A nanobody against MEC-6

The target is mechanosensory abnormality protein 6 (MEC-6) of Caenorhabditis elegans.

Target sequence: DLNKRVYNHTPGPCRVLTDNYKGTAGMTYVESQKRVYITLGYGRAHDLKTKTGIAFYKTNRTDGRSQQEMYDLIEMTINWNGYEYKKEFIPTGIDSYSSSNGRVLLYVINAHPNHQCIHFFQIVESSKLNHRKAICDPSFSSLQDIAVVGPDRLFVTNMAAFGRGWAQILEFSLQTGQGAVYYYDGSKLSTAASSLIAPTGIGYDAKRRILYVGSMIRESIFAYKVAKDTTLELLYEMMLLTSPIGVFVESKTGDIWIAAHPVIHESAWHYTHPENQNIHSPSQILRIRIQEEGNSWVTTEPYANDGATISASSSVVFTDEQMLIGSSFGRLLHCDLTHSYIT

Starting nanobody, numbered sequentially: QVQLQESGGGLVQPGGSLRLSCAASGFTFSSYWMSWVRQAPGEGREWVSTITESGDEKYYADSVKGRFTIARDNVKNTLYLLMDSLKSDDTAVYYCARDRWTEGYEEFDYWGQGTQVTVSS

Predicted starting complex, target first:
Amino acid sequence: DLNKRVYNHTPGPCRVLTDNYKGTAGMTYVESQKRVYITLGYGRAHDLKTKTGIAFYKTNRTDGRSQQEMYDLIEMTINWNGYEYKKEFIPTGIDSYSSSNGRVLLYVINAHPNHQCIHFFQIVESSKLNHRKAICDPSFSSLQDIAVVGPDRLFVTNMAAFGRGWAQILEFSLQTGQGAVYYYDGSKLSTAASSLIAPTGIGYDAKRRILYVGSMIRESIFAYKVAKDTTLELLYEMMLLTSPIGVFVESKTGDIWIAAHPVIHESAWHYTHPENQNIHSPSQILRIRIQEEGNSWVTTEPYANDGATISASSSVVFTDEQMLIGSSFGRLLHCDLTHSYIT
Amino acid sequence: QVQLQESGGGLVQPGGSLRLSCAASGFTFSSYWMSWVRQAPGEGREWVSTITESGDEKYYADSVKGRFTIARDNVKNTLYLLMDSLKSDDTAVYYCARDRWTEGYEEFDYWGQGTQVTVSS
Repeated sequence: DLNKRVYNHTPGPCRVLTDNYKGTAGMTYVESQKRVYITLGYGRAHDLKTKTGIAFYKTNRTDGRSQQEMYDLIEMTINWNGYEYKKEFIPTGIDSYSSSNGRVLLYVINAHPNHQCIHFFQIVESSKLNHRKAICDPSFSSLQDIAVVGPDRLFVTNMAAFGRGWAQILEFSLQTGQGAVYYYDGSKLSTAASSLIAPTGIGYDAKRRILYVGSMIRESIFAYKVAKDTTLELLYEMMLLTSPIGVFVESKTGDIWIAAHPVIHESAWHYTHPENQNIHSPSQILRIRIQEEGNSWVTTEPYANDGATISASSSVVFTDEQMLIGSSFGRLLHCDLTHSYIT
Repeated sequence: QVQLQESGGGLVQPGGSLRLSCAASGFTFSSYWMSWVRQAPGEGREWVSTITESGDEKYYADSVKGRFTIARDNVKNTLYLLMDSLKSDDTAVYYCARDRWTEGYEEFDYWGQGTQVTVSS
């Protein structure tokens, strides 16, 4: 749809938290710490000069910090524990698992173009991570996002079997499904769903045991029931008419937040020129509330922008009255949600 | 030699307050997360609260949120638990525990002897 229009609006006052990082691709909220963890540096890691890493944003607005300090990002120091860091670390998808005693595990995709892995970390000090292990399976060609369902138990999306380049373009042009959702049970990797068309964002509703998987090309979210043996049963498809990239599920309400690309050819153009800050693609955030039947839902659009403020949104986190929006192309946007029925 | 010694327990009426202390020695106190764990008669151990090495983050079990406050003094090598609005359900032996999380392990490796807290009318 080459003539789509994007009508700019926000859910309340917004500000850009950082303009200095060359990507803020993925985010996860850790409620026990009141922190949003953010992966940094995607989109520029191909030049090997871009600093990459993990940082966090503190969501507690009443902890006595000044207004300027309130929006600071704090970078994490990674202790690799002797793990040989053979290529560049290009963190993208991220998720976490919290125990009741304050211990938090962090799981991060390394989206290196030739060697993709999922790295397992412990958060051990205020701003330090201990690396525990990595899984680097040959089937990992284009990992996109992670949904954690327990300690060291996770689903991960792999967008295309052929990875990148001409084979991937052909795969999507023919609308053939070579994407997959893999499941790691703590020791073994298996295929949980196969023959998917460009799976991207993934989120888990633990209370209802429902896994939501975005399809960029089908412009839909697929809802799967997660059985006790962790097999997936397709329940329904939510057609969005926009390309979902990131999925965030509120733990308390089950509401689904989606970072979407409404004009996919403009975002594709930006991906071919990731260092060019003058190229813009629209950014859109949707919020979906599932109704009582589980197959009807209400969709709202808290944010939309033509891309001038933040291009091609890739991730979203909502916590109480705050929304964060990330992009593989840089910037991190923070918005206050004032009143849903007024704004 | 690692030593943890709790004090400050006692008998208190419902709604009352107590402050527990844990004196630590034999290790670098400021390098470890510290926790309070309690055990009611006839029951297993229940995690109560954890504080990070500098005290910059504090975590509480849902059963005690809003009523208990954990604190540490890294100069005096002392861990505290301030308990307010005590209920009969809070009756237990309270243990101070050293958490190995900063060493990369999910375990408590050293425990104090415990101090009895009894909440009764």

All structures and outcomes described here are computed predictions, unverified by experiment.

The first step makes the substitution S31D in the binder's CDR1, where the serine has no steady contact with the target. Compared with the starting design, the variant ranks lower for predicted binding, so the start remains the baseline. No reliable pose emerges. The added negative charge may be unwelcome, but no contact shows why.

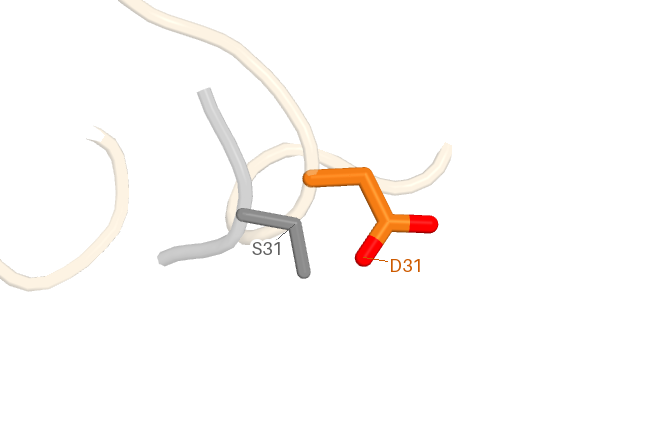
Binder substitution S31D, with the old side chain in gray and the new in orange; target residues, blue in close-ups, are too distant to appear here. These views use one predicted model apiece and draw its polar contacts as dashes; the discussion ignores those that don't recur across predictions.

The second step pairs E53Q in CDR2 with R98K in CDR3. E53 lies against the like-charged target E125, while R98 has no steady target partner. The predicted change in binding is a large decrease, and the pair is discarded. The binder loses its defined placement. Removing a repulsion should be benign, so the arginine may matter for supporting CDR3, although the substitutions are not tested separately.

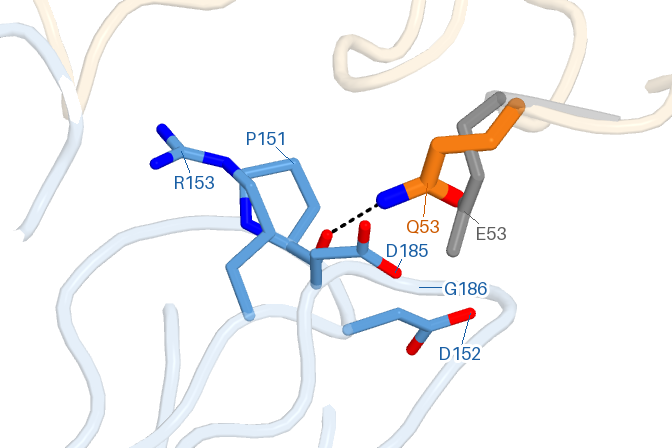
E53Q, with the old binder laid onto the new pose, near target P151, D152, R153, D185 and G186.

Next comes E106Q, at a CDR3 glutamate that rests against target R103. Binding is expected to be stronger than the baseline's, and the variant becomes the new baseline. Glutamine keeps the contact with R103. Elsewhere, binder W101 adds a contact with target V104, and binder D56 settles against target S126, moving its hydrogen bond to that residue's backbone. Losing a negative charge beside an arginine offers no obvious advantage, so the gain may come from these small adjustments.

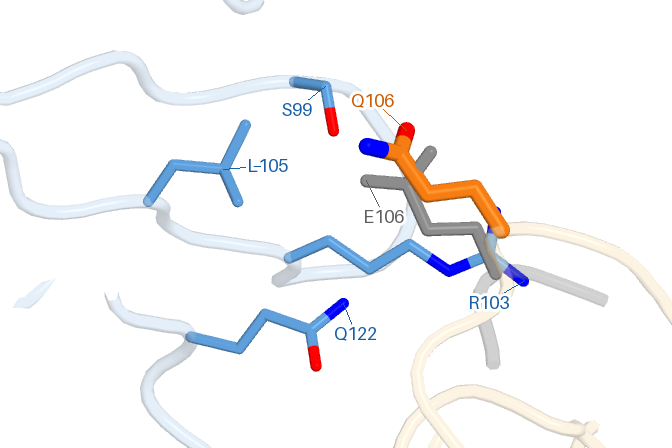
E106Q among target S99, R103, L105 and Q122.

The fourth step combines D56Y in CDR2 with T102V and Q106F in CDR3. D56 touches target S126 and bonds to its backbone, close to target E125. The backbone of T102 bonds to target N130, and Q106 lies against target R103. With these substitutions the binder is predicted to bind far more weakly, and none is kept. Its position on the target is uncertain. Three hydrophobic replacements may suit these polar partners poorly, but their effects cannot be separated.

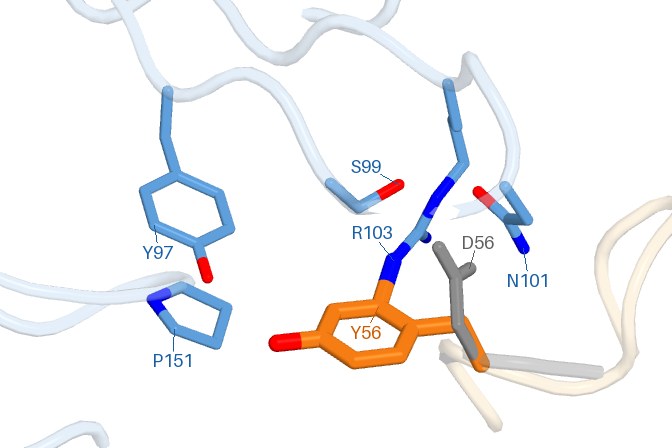
D56Y, with the old binder laid onto the new pose, near target Y97, S99, N101, R103 and P151.

The fifth step makes E57Y in CDR2 and W101S and F108S in CDR3. E57 forms a salt bridge with target R35 and touches S126. W101 lies against target R103, V104, L105, Q122 and V124 and bonds to the backbone of I123, while F108 grazes target N101 and R103. The variant ranks far below the baseline for predicted binding and is set aside. No dependable complex results. Serine cannot cover the surface that an indole ring does, and tyrosine cannot replace an ion pair, so either loss could contribute.

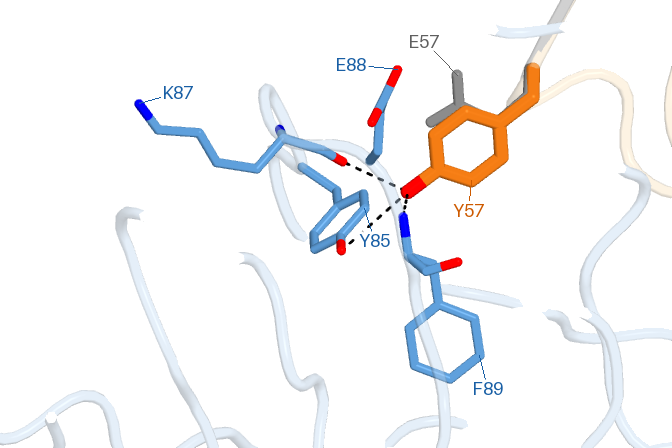
E57Y, with the old binder laid onto the new pose, near target Y85, K87, E88 and F89.

The sixth step brings together E53Q, K65E, Q106E and E107D. E53 still sits against target E125, and the framework residue K65 has no steady target contact. In CDR3, Q106 rests on target R103 and E107 only brushes it. Computed binding shows a large increase, and all four substitutions enter the baseline. Q53 keeps the contact with E125 without the repulsion, and the restored E106 lies on R103 and bonds to target S99. E65 makes no steady contact, and D107 remains peripheral. Charge relief at position 53 is a plausible contributor, though it is not isolated. Since E53Q is tolerated here, R98K becomes the likelier cause of the second step's loss.

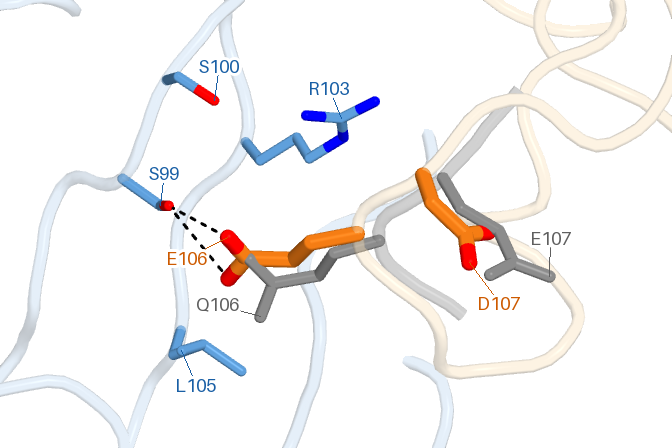
Q106E and E107D beside target S99, S100, R103 and L105.

The seventh step makes S31T and S35T in CDR1, along with the framework reversal E65K. None of the old residues has a steady target contact. Binding is expected to be weaker than the baseline's, which stays in place. The new residues also lack target partners, but binder E106 trades its bond to target S99 and its packing against R103 for a bond from its own backbone to R103. Binder W47 and Y59 gain contacts with target N101. The cost is probably indirect, through loop position or overall charge.

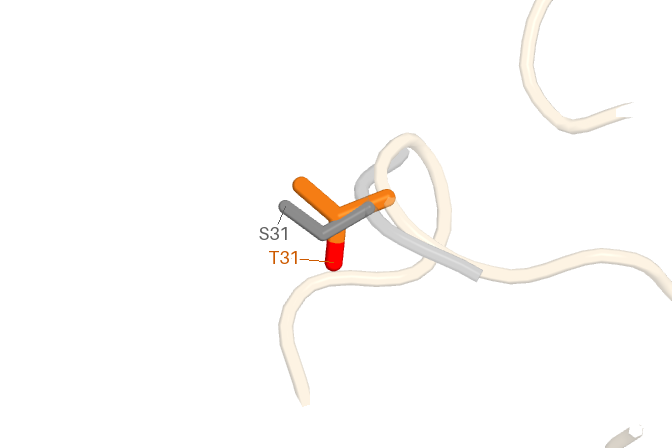
S31T, with no target residue near enough to draw.

The eighth step combines Q53K, D99Q and E106Q. Q53 touches target E125, D99 in CDR3 forms a salt bridge with target R103, and E106 contacts target S99 and R103. The resulting binder is predicted to bind far more weakly and is dropped. It has no trustworthy pose, so any pairing of K53 with E125 is unconfirmed. E106Q alone was favorable earlier, which points toward the loss of D99, or of both acids near R103 together, although the lysine may also contribute.

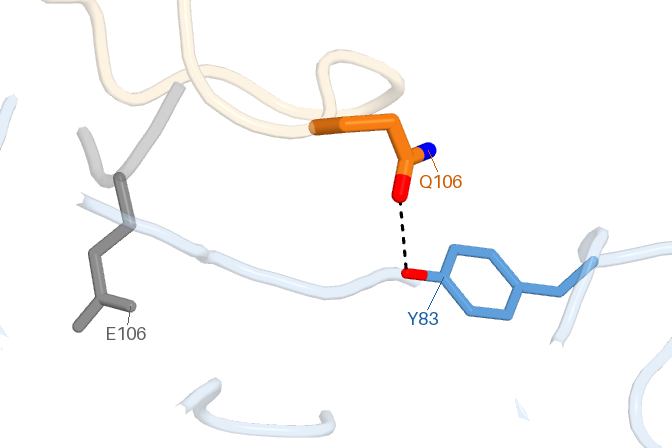
E106Q, with the old binder laid onto the new pose, near target Y83.

The ninth step makes S31T, K58T and D107E. Neither S31 nor K58, in CDR2, steadily touches the target, and D107 grazes target R103. The variant ranks about level with the baseline for predicted binding and is not adopted. Both threonines lack steady contacts, and E107 is as marginal as the aspartate. Binder W47 gains a contact with target S100, while binder E106 exchanges its bond to target S99 for a salt bridge with R103, changes that may roughly cancel.

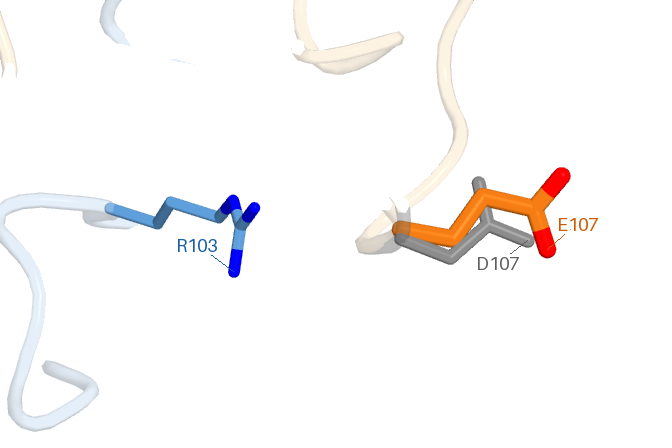
D107E beside target R103.

The tenth step applies only K58T and D107E, again replacing a lysine without a target partner and an aspartate at the fringe of target R103. There is essentially no change in computed binding, and the baseline stands. T58 and E107 add no contacts of their own. Binder E106 gains a bond to target S100 and a salt bridge with R103, so extra polar contacts need not bring a net gain, perhaps because they displace water.

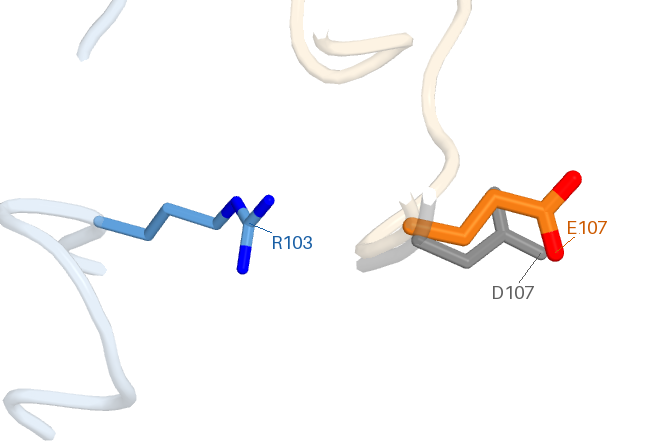
The D107E substitution, drawn with target R103.

The next step tests K58T alone, at the same noncontacting CDR2 position. Binding is expected to be on par with the baseline's, and the substitution is not retained. Threonine finds no target partner either, which probably explains the indifference.

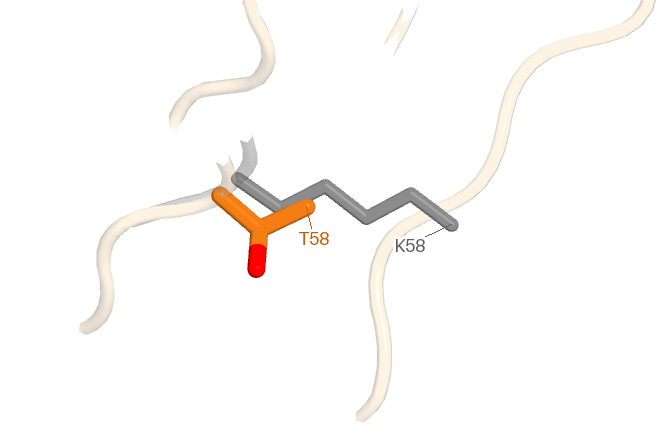
K58T, with no target residue within drawing distance.

The twelfth step joins F108Y to K58T and D107E. F108 lightly touches target N101 and R103, D107 brushes R103, and K58 has no steady contact. This binder is predicted to bind slightly more strongly and becomes the baseline. Y108 forms a hydrogen bond with target N101, while T58 and E107 behave as before. Binder E106 adds bonds to the side chain and backbone of target S100 and a salt bridge with R103. Because the other two substitutions were neutral together, the small gain likely comes from the tyrosine, which keeps the aromatic ring and offers a hydroxyl to the asparagine.

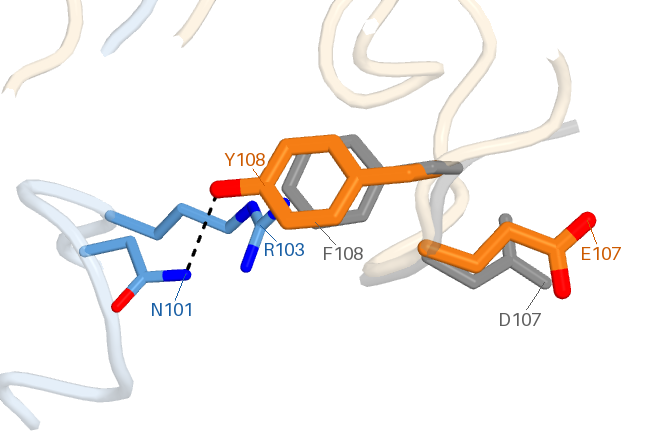
F108Y and D107E beside target N101 and R103.

The thirteenth step makes S31T by itself, at a serine that still has no steady target partner. The variant ranks about equally for predicted binding, and the baseline keeps its serine. T31 makes no steady contact, though the backbone of binder T102 gains a bond to target N130. This tolerance suggests that S35T or E65K was behind the seventh step's decline.

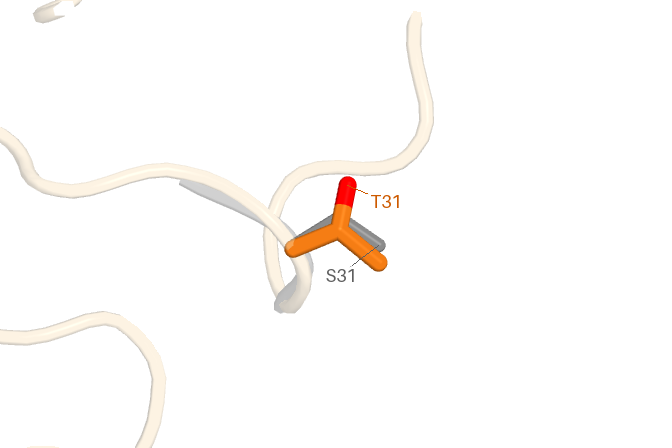
The S31T substitution, with no target residue close enough to appear.

The fourteenth step is E107Y, at a glutamate that only skims target R103. The predicted change in binding is a large decrease, and the glutamate stays. Tyrosine also just skims R103, but binder E106 loses its bonds to target S99 and the S100 backbone, and binder W101 exchanges its contact with target V124 for one with V104. New bonds from binder W47 to target N101 and from binder Q53 to target E125 apparently do not compensate. Since both acids are tolerated at position 107, the lost charge or the bulky ring may unsettle CDR3.

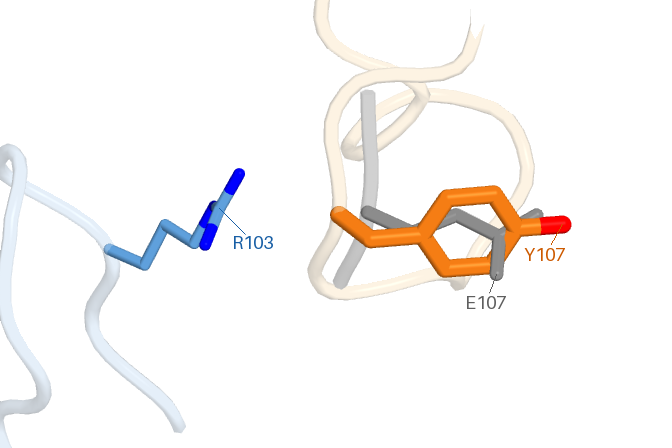
E107Y beside target R103.

The best design is that of the twelfth step, which differs from the start by E53Q, K58T, K65E and F108Y. Its predicted binding is far stronger than the starting design's, and its interface is modelled with confidence.

Final nanobody: QVQLQESGGGLVQPGGSLRLSCAASGFTFSSYWMSWVRQAPGEGREWVSTITQSGDETYYADSVEGRFTIARDNVKNTLYLLMDSLKSDDTAVYYCARDRWTEGYEEYDYWGQGTQVTVSS

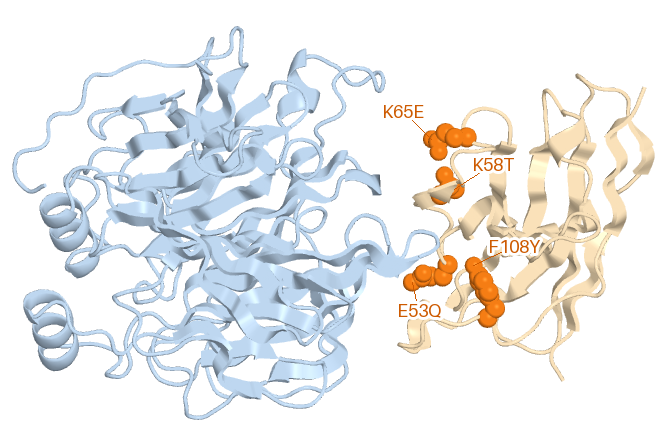
The final complex, with the target pale blue, the binder pale orange and the side chains that differ from the start as orange spheres.

The predictions favor a binder that combines aromatic packing on the target's strands with acids facing its arginines. Binder W101 covers target R103, L105, Q122 and V124 and bonds to the I123 backbone, while binder W33, W47 and Y59 cover the neighboring surface around target N101, G102 and V124. Binder D99 and E106 pair with target R103, although glutamine can also serve at 106, and binder E57 pairs with target R35. Binder S54 and D56 supply hydrogen bonds to target E125 and S126, respectively.

The favored design also has a neutral amide at position 53 opposite target E125, an acid at 107 and, for a slight predicted gain, tyrosine at 108. Glutamate at 65 accompanies the better designs, though its own effect is never isolated, and threonine at 31 or 58 makes little difference. The predictions argue directly against aspartate at 31 and tyrosine at 107. With less certainty, because the substitutions came in groups, they also discourage shrinking W101, neutralizing E57 or D99, replacing R98, and placing hydrophobic side chains at 56, 102 and 106.